Mutating an antibody Fv against a MarR-type helix-turn-helix protein

A helical surface that mixes small nonpolar side chains with arginines and carboxylates poses a chemical problem: a binder must cover the greasy patches without stranding the charges beside them. The target here, an HTH MarR-type domain-containing protein from Actinomycetes, presented such a surface. All structures and changes in binding described below were computed, and none was measured.

Target sequence: MSQGETVGPLDLSVGYMLKRAATALRTAMDTALRPLDLTVPQYSCLEVLSQRPGLSNAELARAVFVTRQSMNLVLRGLQDRGLVTRPTTAPQGRALPSTLTPAGRERLRAASGIVRTVEDRMLAPFSAAQRGRLLHDLAACTDALSE

Starting Fv: VH: EVKLEESGGGLVQPGGSMKLSCAASGFSISHLRMDWVRQSPEKGLEWVAEIGEIYGFPAIHYAESVKGRFTVSRDDSKSSVYLQMNSLRAEDTGIYYCSGLLVTYWGQGTLVTVSA VL: QVVLTQSPGIMSASPGEKVTITCSASSSVFDVYWFQQKPGTSPKLWIYSTSKLNSGVPARFRGSGSGTSYSLTISRMEAEDAATYYCQQQSFPPRTFGGGTKLEIK

Predicted complex (target, then binder):
């Protein structure tokens, strides 16, 4: 009878711990954004549009890490609440790209503050130097997996 | 050991141009925001420009006093950030610092003097 | 653009004296950062996220505030604390600095 070798590869897995941390962050952000009546994808969409107005739905979906179908629903919800708008239909009937309204920019400012508070809570155990190192190491992981 | 080193400063006439460099060692600047900050006796510390990345897109901003005259750029393969300064004025005189990693690390600075 | 106004511009304090430096923002920000600078050296991050002391910063330093009103306090002045202190907001570009407070020892 072989000795049962206990392997706990998940407690030593950086990738598993990264996924757990990302999930916890997403849950905390969803909770914190609820008083603003925003989901995390809606917040991300507002943020991307503020930096890159005029992106297509496909480009937005890629930037926010959702499907095009999900991005269409996100944009519809934001339009219905007056946070984004499109100009009237172009003469050829094609939809023009979404832009932030003044209300959308104000909502984004409030949401950015809340998201920053959540990040500060997550990073509370770390010194400034440790935060800088963590930021660098996560960026390096992204770079290593990119082509 | 994280280090930032600015270079390229010197004496230049009004209306002239100059390019500053900031070399990072001990970390990669890829995907990270880097800032240029200058200092003069009259104004103290003044934020000049930033270059970063948000959602995969460049995020670049300038102080109003330098907009249209200065251009920040980066070369991630060289772990370097640059500041191209054109149409220089006497008020641009100062020590130019780069900073990074959430403003935790600063270089030693490079002196820019704009004088006739 | 958010304008940060530091007060006072210059002050002196005796050893053991409590020191308070203020940083007032023209519109609300999420937090401020404080930097210490001594002549001939680069600025050093001193306090981040309004109230968190950077590594190596003595416990006599305290940061506080919210919205438009922020402060740095030294509970008991020491000679080594003589320096210029700058506040900065990181909430919105331009990432503006205050005008600085030169703190001298009597």
């Amino acid at each position: 009878m072989s000795q049962g070798e206990t392997v706990g590869p998940l407690d030593l897995s950086v990738g598993y711990m990264l996924k757990r941390a990302a999930t916890a962050l997403r849950t905390a952000m969803d909770t914190a954004l609820r008083p603003l009546d925003l989901t995390v994808p809606q917040y991300s969409c507002l943020e991307v549009l503020s930096q890159r107005p005029g992106l297509s739905n496909a480009e937005l979906a890629r930037a926010v890490f959702v499907t095009r179908q999900s991005m269409n629903l996100v944009l519809r919800g934001l339009q219905d609440r007056g946070l984004v708008t499109r100009p009237t239909t172009a003469p050829q009937g094609r939809a023009l790209p979404s832009t932030l309204t003044p209300a959308g920019r104000e909502r984004l400012r409030a949401a950015s503050g809340i998201v920053r508070t959540v990040e500060d809570r997550m990073l509370a155990p770390f010194s400034a130097a440790q935060r800088g190192r963590l930021l660098h190491d996560l960026a390096a992981c992204t770079d290593a997996l990119s082509e | 050991e994280v280090k930032l080193e600015e270079s390229g400063g010197g004496l230049v006439q009004p209306g002239g141009s100059m390019k500053l460099s900031c070399a990072a060692s001990g970390f990669s600047i890829s995907h990270l925001r880097m800032d240029w900050v200058r200092q003069s006796p009259e104004k103290g510390l003044e934020w000049v420009a930033e270059i970063g990345e948000i959602y995969g897109f460049p995020a670049i901003h300038y102080a109003e006093s330098v907009k249209g005259r200065f251009t920040v750029s980066r070369d991630d393969s060289k772990s370097s950030v640059y500041l191209q300064m054109n149409s220089l004025r006497a008020e641009d005189t100062g020590i130019y610092y780069c900073s990074g990693l959430l403003v935790t690390y600063w270089g030693q600075g490079t002196l820019v003097t704009v004088s006739a | 653009q958010v304008v940060l106004t530091q007060s006072p511009g210059i002050m002196s304090a005796s050893p053991g004296e409590k020191v308070t430096i203020t940083c007032s923002a023209s519109s609300s920000v999420f937090d401020v950062y404080w930097f210490q600078q001594k002549p001939g050296t680069s600025p050093k991050l001193w306090i981040y996220s309004t109230s968190k002391l950077n590594s190596g910063v003595p416990a006599r330093f305290r940061g506080s505030g919210s919205g438009t009103s922020y402060s740095l306090t030294i509970s008991r002045m020491e000679a080594e604390d003589a320096a210029t202190y700058y506040c900065q907001q990181q909430s919105f570009p331009p990432r503006t600095f205050g005008g600085g407070t030169k703190l001298e020892i009597k």

Binder residues carry H: for the heavy chain or L: for the light chain, and residues without a prefix belong to the target. Numbering runs sequentially along each chain and follows no antibody scheme.

In the starting model, CDR-H1 lay against the helix bearing His136, CDR-H2 reached the region from Ser44 to Ala63, and CDR-H3 covered Ala128 to Leu135. The light chain mainly faced Arg109 to Arg116. Each step mutated the parent sequence, meaning the best design up to then, and was judged against it.

Step 1 combined H:Ala59Val in CDR-H2 with H:Leu102Val in CDR-H3, and predicted binding trailed that of the parent sequence. H:Ala59 had only grazed Gln51, whereas H:Leu102 had rested against Arg131 and Leu135. The variant could not be placed reliably on the target. Shorter valine may have failed to reach Leu135, but either mutation could have been responsible.

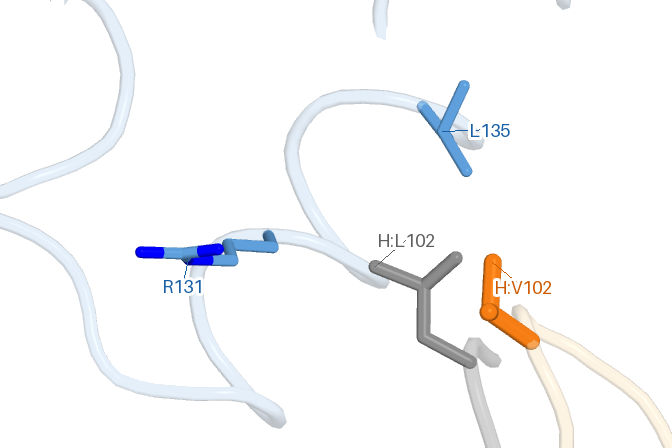
H:Leu102Val beside Arg131 and Leu135, with the old side chain in gray, the new one in orange and target residues in blue. The close-ups each come from a single predicted structure, whose polar contacts are dashed; a bond that most other predictions lack is treated as absent in the text.

Step 2 paired H:Thr104Val in CDR-H3 with L:Phe30Trp in CDR-L1, and the variant was predicted to bind about as tightly as the parent sequence. Valine touched Ala128, as threonine had. Tryptophan kept the phenylalanine's contacts with Gly113 and Arg116 but lost Ser112, so the larger ring covered no new ground. The pair was not kept.

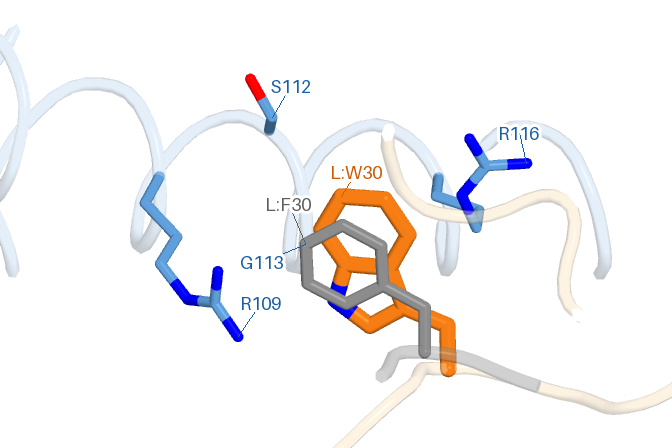
L:Phe30Trp with Arg109, Ser112, Gly113 and Arg116.

Step 3 tried H:Tyr55Lys in CDR-H2 with L:Phe92Leu in CDR-L3, and modelled binding dropped. H:Tyr55 had hydrogen-bonded to Ser44 and lain against Glu47, Val48 and Ala63, while L:Phe92 had leaned on Arg109. With both rings gone, no dependable binding geometry emerged, and the loss could not be assigned to either position.

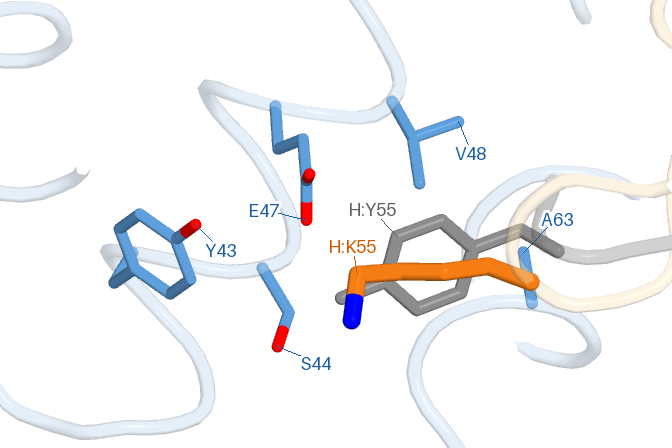
H:Tyr55Lys with Tyr43, Ser44, Glu47, Val48 and Ala63.

When step 4 introduced L:Ser91Asp into CDR-L3, binding was expected to stay about the same. Serine had brushed Arg116, and aspartate formed a salt bridge with it. Charged groups must give up water to pair, and that cost may have cancelled the attraction. Serine stayed.

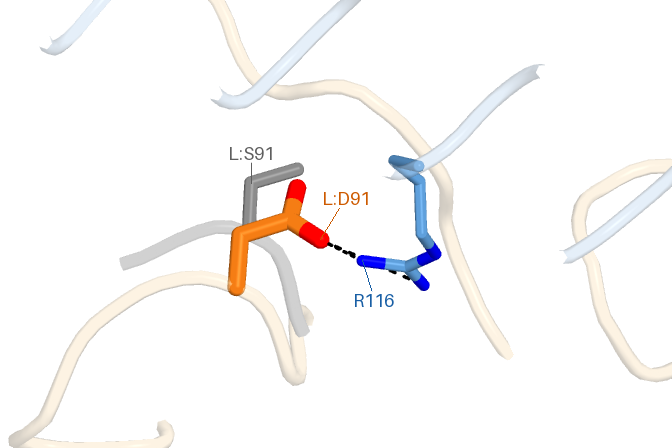
L:Ser91Asp beside Arg116.

The H:Tyr55Ile variant of step 5 was predicted to bind more weakly. Its position on the target was uncertain, leaving no new contacts to interpret. Isoleucine has neither the hydroxyl that bonded to Ser44 nor the flat ring that lay by Val48 and Ala63, so nonpolar bulk alone seemed a poor substitute.

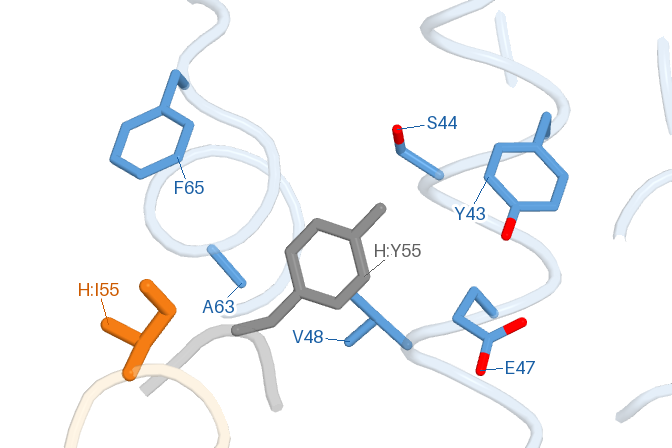
H:Tyr55Ile, laid onto the earlier design's pose, with Ser44, Glu47, Val48, Ala63 and Phe65.

In step 6, computed binding by the L:Phe92Arg variant fell short of the parent sequence. Phenylalanine had packed against Arg109, and the variant yielded no trustworthy complex. An aromatic face suits an arginine neighbor, whereas another positive charge may repel it. This was also compatible with step 3, where the same ring had been removed.

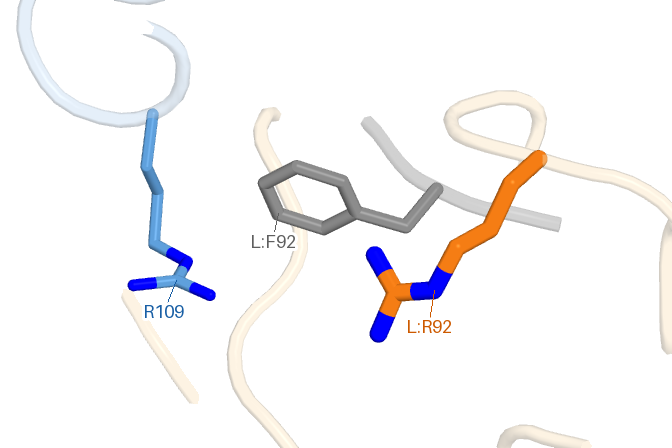
L:Phe92Arg beside Arg109.

Step 7 made H:Thr104Val alone, and this variant was predicted to bind more tightly than the parent sequence. Threonine had touched Ala128, and valine reached Ala129 as well. Exchanging a hydroxyl for a methyl group preserves shape and probably suited these nonpolar neighbors. In hindsight, L:Phe30Trp may have masked the benefit in step 2. H:Val104 joined the parent sequence.

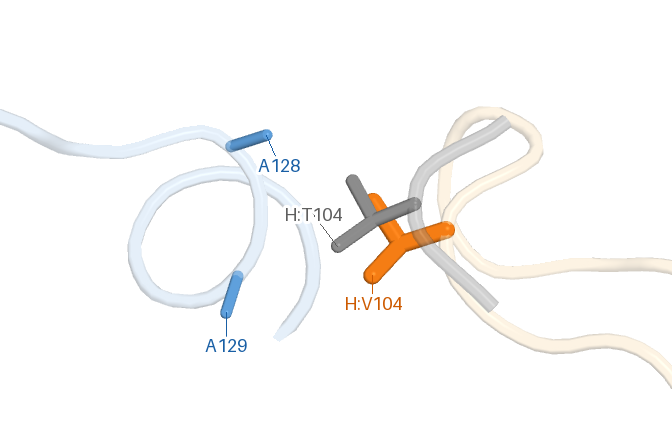
H:Thr104Val with Ala128 and Ala129.

Step 8 tried H:His31Arg in CDR-H1, and modelled binding rose. Histidine had rested on Ala139. Arginine kept that contact, extended along Thr142 and formed a salt bridge with Asp143, to which H:Ser30 now also hydrogen-bonded. Unlike the aspartate of step 4, the new residue added packing along with its ion pair, which may explain the gain. It was carried forward.

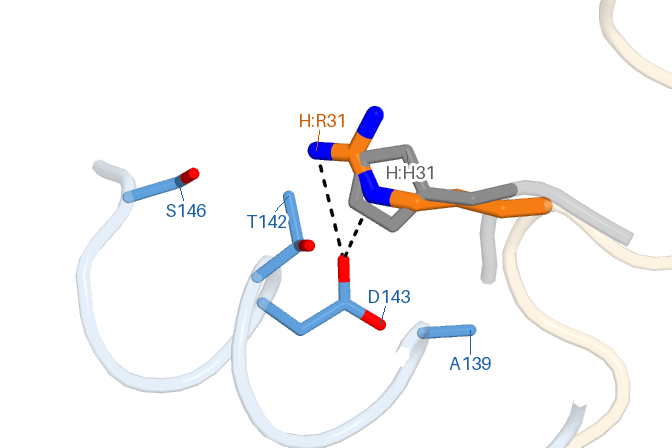
H:His31Arg with Ala139, Thr142, Asp143 and Ser146.

With H:Phe27Trp introduced into CDR-H1 in step 9, expected binding was essentially unchanged. Either ring lay against His136, and nearby H:Leu32 picked up a contact with Ala139. The position seemed to accept a larger aromatic group without rewarding it, and the parent sequence stood.

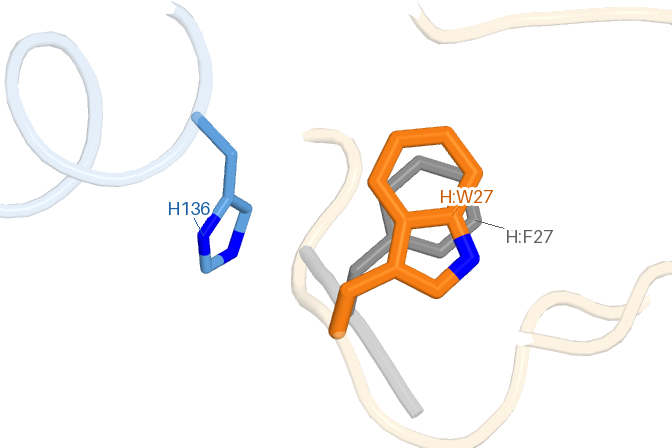
H:Phe27Trp beside His136.

The L:Val29Ile variant of step 10 bound no differently in the prediction. Neither side chain at this CDR-L1 position made lasting contact with the target, so the extra carbon had little to offer directly. A hydrogen bond appeared between the H:Pro58 backbone and Arg52 without an overall gain, and the mutation was set aside.

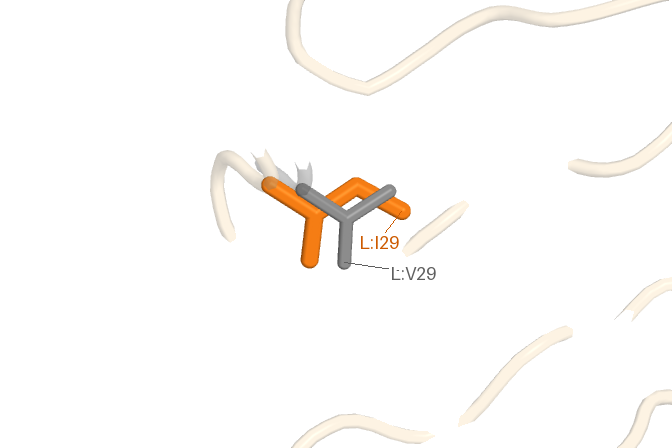
L:Val29Ile, with no target residue close enough to be drawn.

In step 11, predicted binding by the H:Phe57Leu variant resembled that of the parent sequence. Leucine met Arg52, Leu55 and Ala63, just as phenylalanine had. This CDR-H2 position apparently needed a sizable nonpolar group more than an aromatic one. Phenylalanine remained.

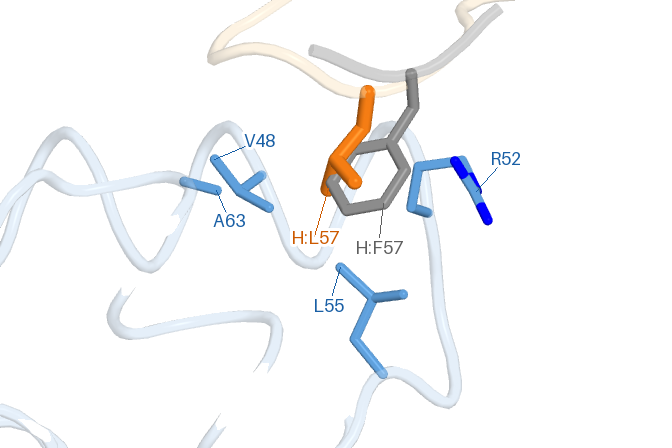
H:Phe57Leu with Val48, Arg52, Leu55 and Ala63.

Step 12 brought H:Phe27Trp and L:Val29Ile together, and the variant was computed to bind about as tightly as the parent sequence. Tryptophan again took the phenylalanine's place on His136, while isoleucine, like valine, found no steady partner on the target. Mutations that were neutral apart stayed neutral together, and neither was retained here.

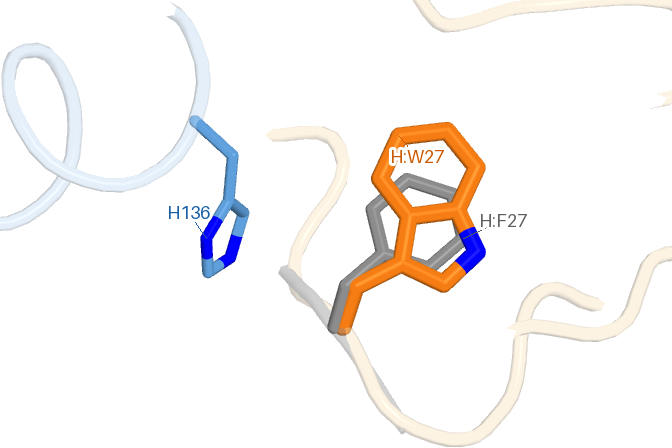
H:Phe27Trp beside His136, in the variant that also carried L:Val29Ile.

Step 13 tried H:Ser28Thr in CDR-H1, and modelled binding held steady. Both residues hydrogen-bonded to His136 through their backbone. Such a bond does not use the side chain, which probably explains why an added methyl group mattered little. The parent sequence kept serine.

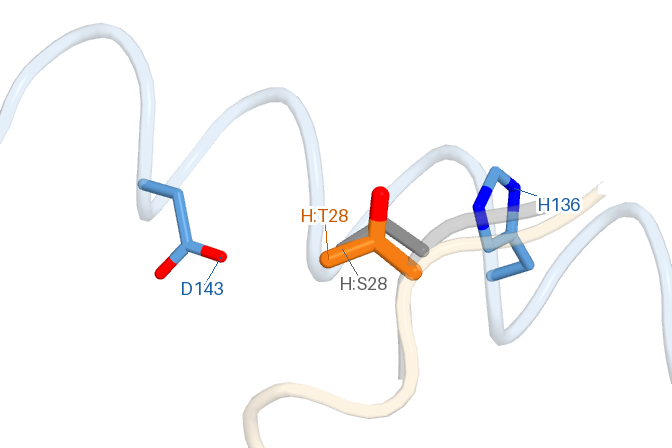
H:Ser28Thr with His136 and Asp143.

When step 14 introduced L:Phe30Tyr, binding was expected to remain much the same. Tyrosine preserved the packing on Ser112, Gly113 and Arg116 and added a hydrogen bond to the Arg109 backbone. That bond may merely have replaced one to water, and the mutation was not adopted.

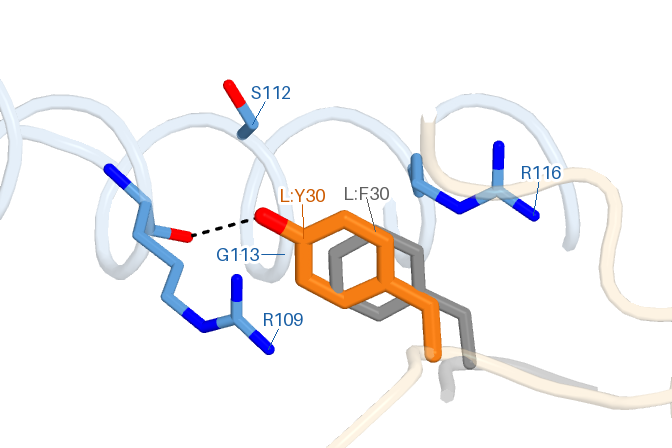
L:Phe30Tyr with Arg109, Ser112, Gly113 and Arg116.

The H:Pro58Ala variant of step 15 showed no real difference in predicted binding. Proline and alanine each made only glancing contact with Arg52. Proline restricts the backbone, but CDR-H2 seemed to tolerate losing that restraint. The parent sequence was unchanged.

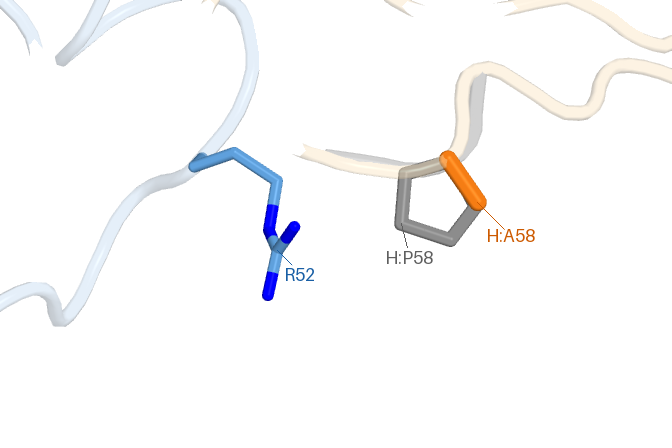
H:Pro58Ala beside Arg52.

Step 16 combined H:Phe27Trp with H:Tyr55Asn, and predicted binding surpassed that of the parent sequence. Tryptophan lay on His136 as phenylalanine had. Tyrosine, by now without its bond to Ser44, had packed against Glu47, Val48 and Ala63. Asparagine instead hydrogen-bonded to the Arg62 backbone and touched Phe65. Around it, H:Ile54 gained Val48, H:Phe57 traded Arg52 for Arg62, and the H:Pro58 backbone bonded to Arg52.

Because H:Phe27Trp alone had been neutral, asparagine was the likelier source of the gain, although it was never tested singly. Its short amide may have let CDR-H2 settle in a way that lysine and isoleucine, tried in an earlier parent sequence, did not. Both mutations were carried forward.

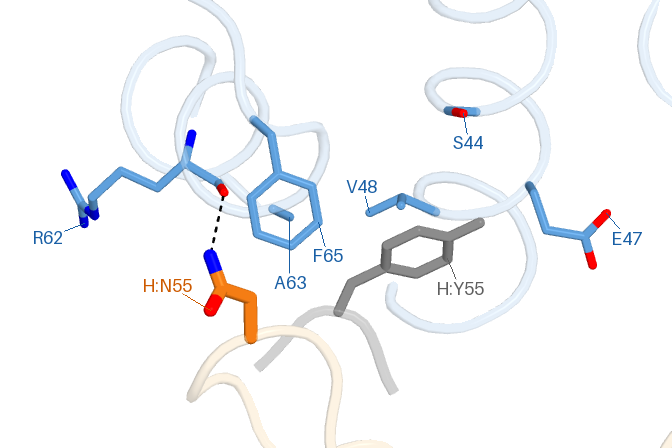
H:Tyr55Asn with Ser44, Glu47, Val48, Arg62, Ala63 and Phe65.

Step 17 paired H:Leu32Asn in CDR-H1 with L:Asp31Gly in CDR-L1, and the variant was predicted to bind less tightly than the parent sequence. Leucine had nestled against Leu135, His136 and Ala139, which asparagine only skimmed. Aspartate, near the like-charged Asp120 in the starting model, had since formed a salt bridge with Arg116, and glycine made no stable contact. H:Arg31 also lost a hydrogen bond to Ser146. The lost packing and the lost ion pair were both plausible causes, and the mutations were discarded together.

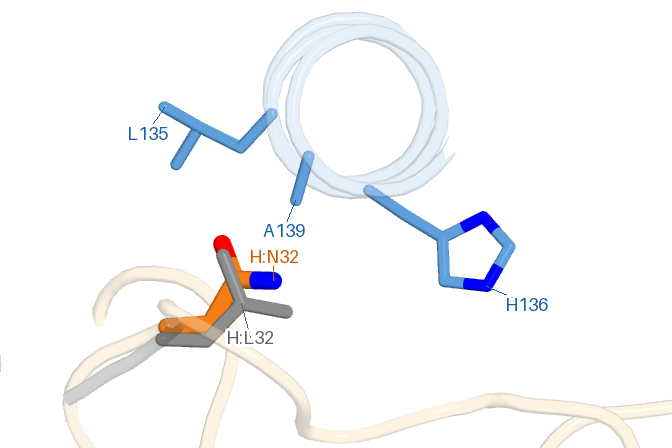
H:Leu32Asn with Leu135, His136 and Ala139.

The best design overall was that of step 16, carrying H:Phe27Trp, H:His31Arg, H:Tyr55Asn and H:Thr104Val. It was predicted to bind far better than the starting Fv, with moderate confidence in the modelled interface.

Final Fv: VH: EVKLEESGGGLVQPGGSMKLSCAASGWSISRLRMDWVRQSPEKGLEWVAEIGEINGFPAIHYAESVKGRFTVSRDDSKSSVYLQMNSLRAEDTGIYYCSGLLVVYWGQGTLVTVSA VL: QVVLTQSPGIMSASPGEKVTITCSASSSVFDVYWFQQKPGTSPKLWIYSTSKLNSGVPARFRGSGSGTSYSLTISRMEAEDAATYYCQQQSFPPRTFGGGTKLEIK

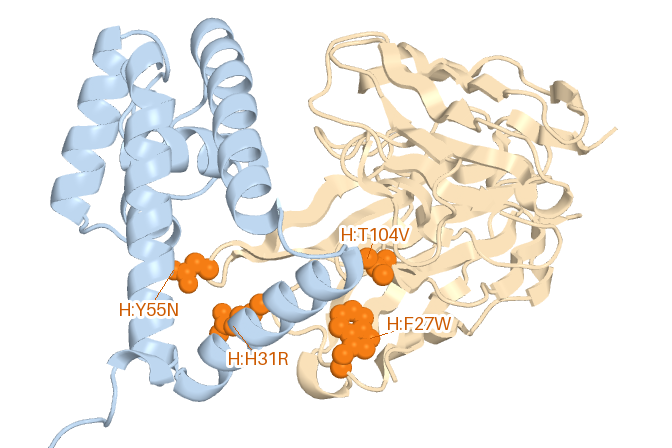
The whole final complex, with the target in pale blue, the binder in pale orange and the side chains that differ from the start as orange spheres.

The predictions favored nonpolar cover along the target helix from Ala128 to Ala139, with a charged partner just beyond it. That meant valine at H:104 against Ala128 and arginine at H:31 reaching Asp143, each supported by a single mutation. Phenylalanine or tryptophan served at H:27 on His136. The leucines at H:32 and H:102 on Leu135 looked worth preserving, although both were changed only in pairs.

In CDR-H2, the models favored asparagine at H:55 near the Arg62 backbone, alongside H:Trp27, and accepted phenylalanine or leucine at H:57 against Leu55 and Ala63. In the light chain they favored keeping phenylalanine at L:92 on Arg109, phenylalanine or tyrosine at L:30 over Gly113, and, less certainly, aspartate at L:31 facing Arg116.

They argued against isoleucine at H:55 and arginine at L:92 and, on evidence from paired mutations only, against lysine at H:55 and shorter or polar replacements for those leucines. An added hydrogen bond or salt bridge alone was not enough to improve predicted binding.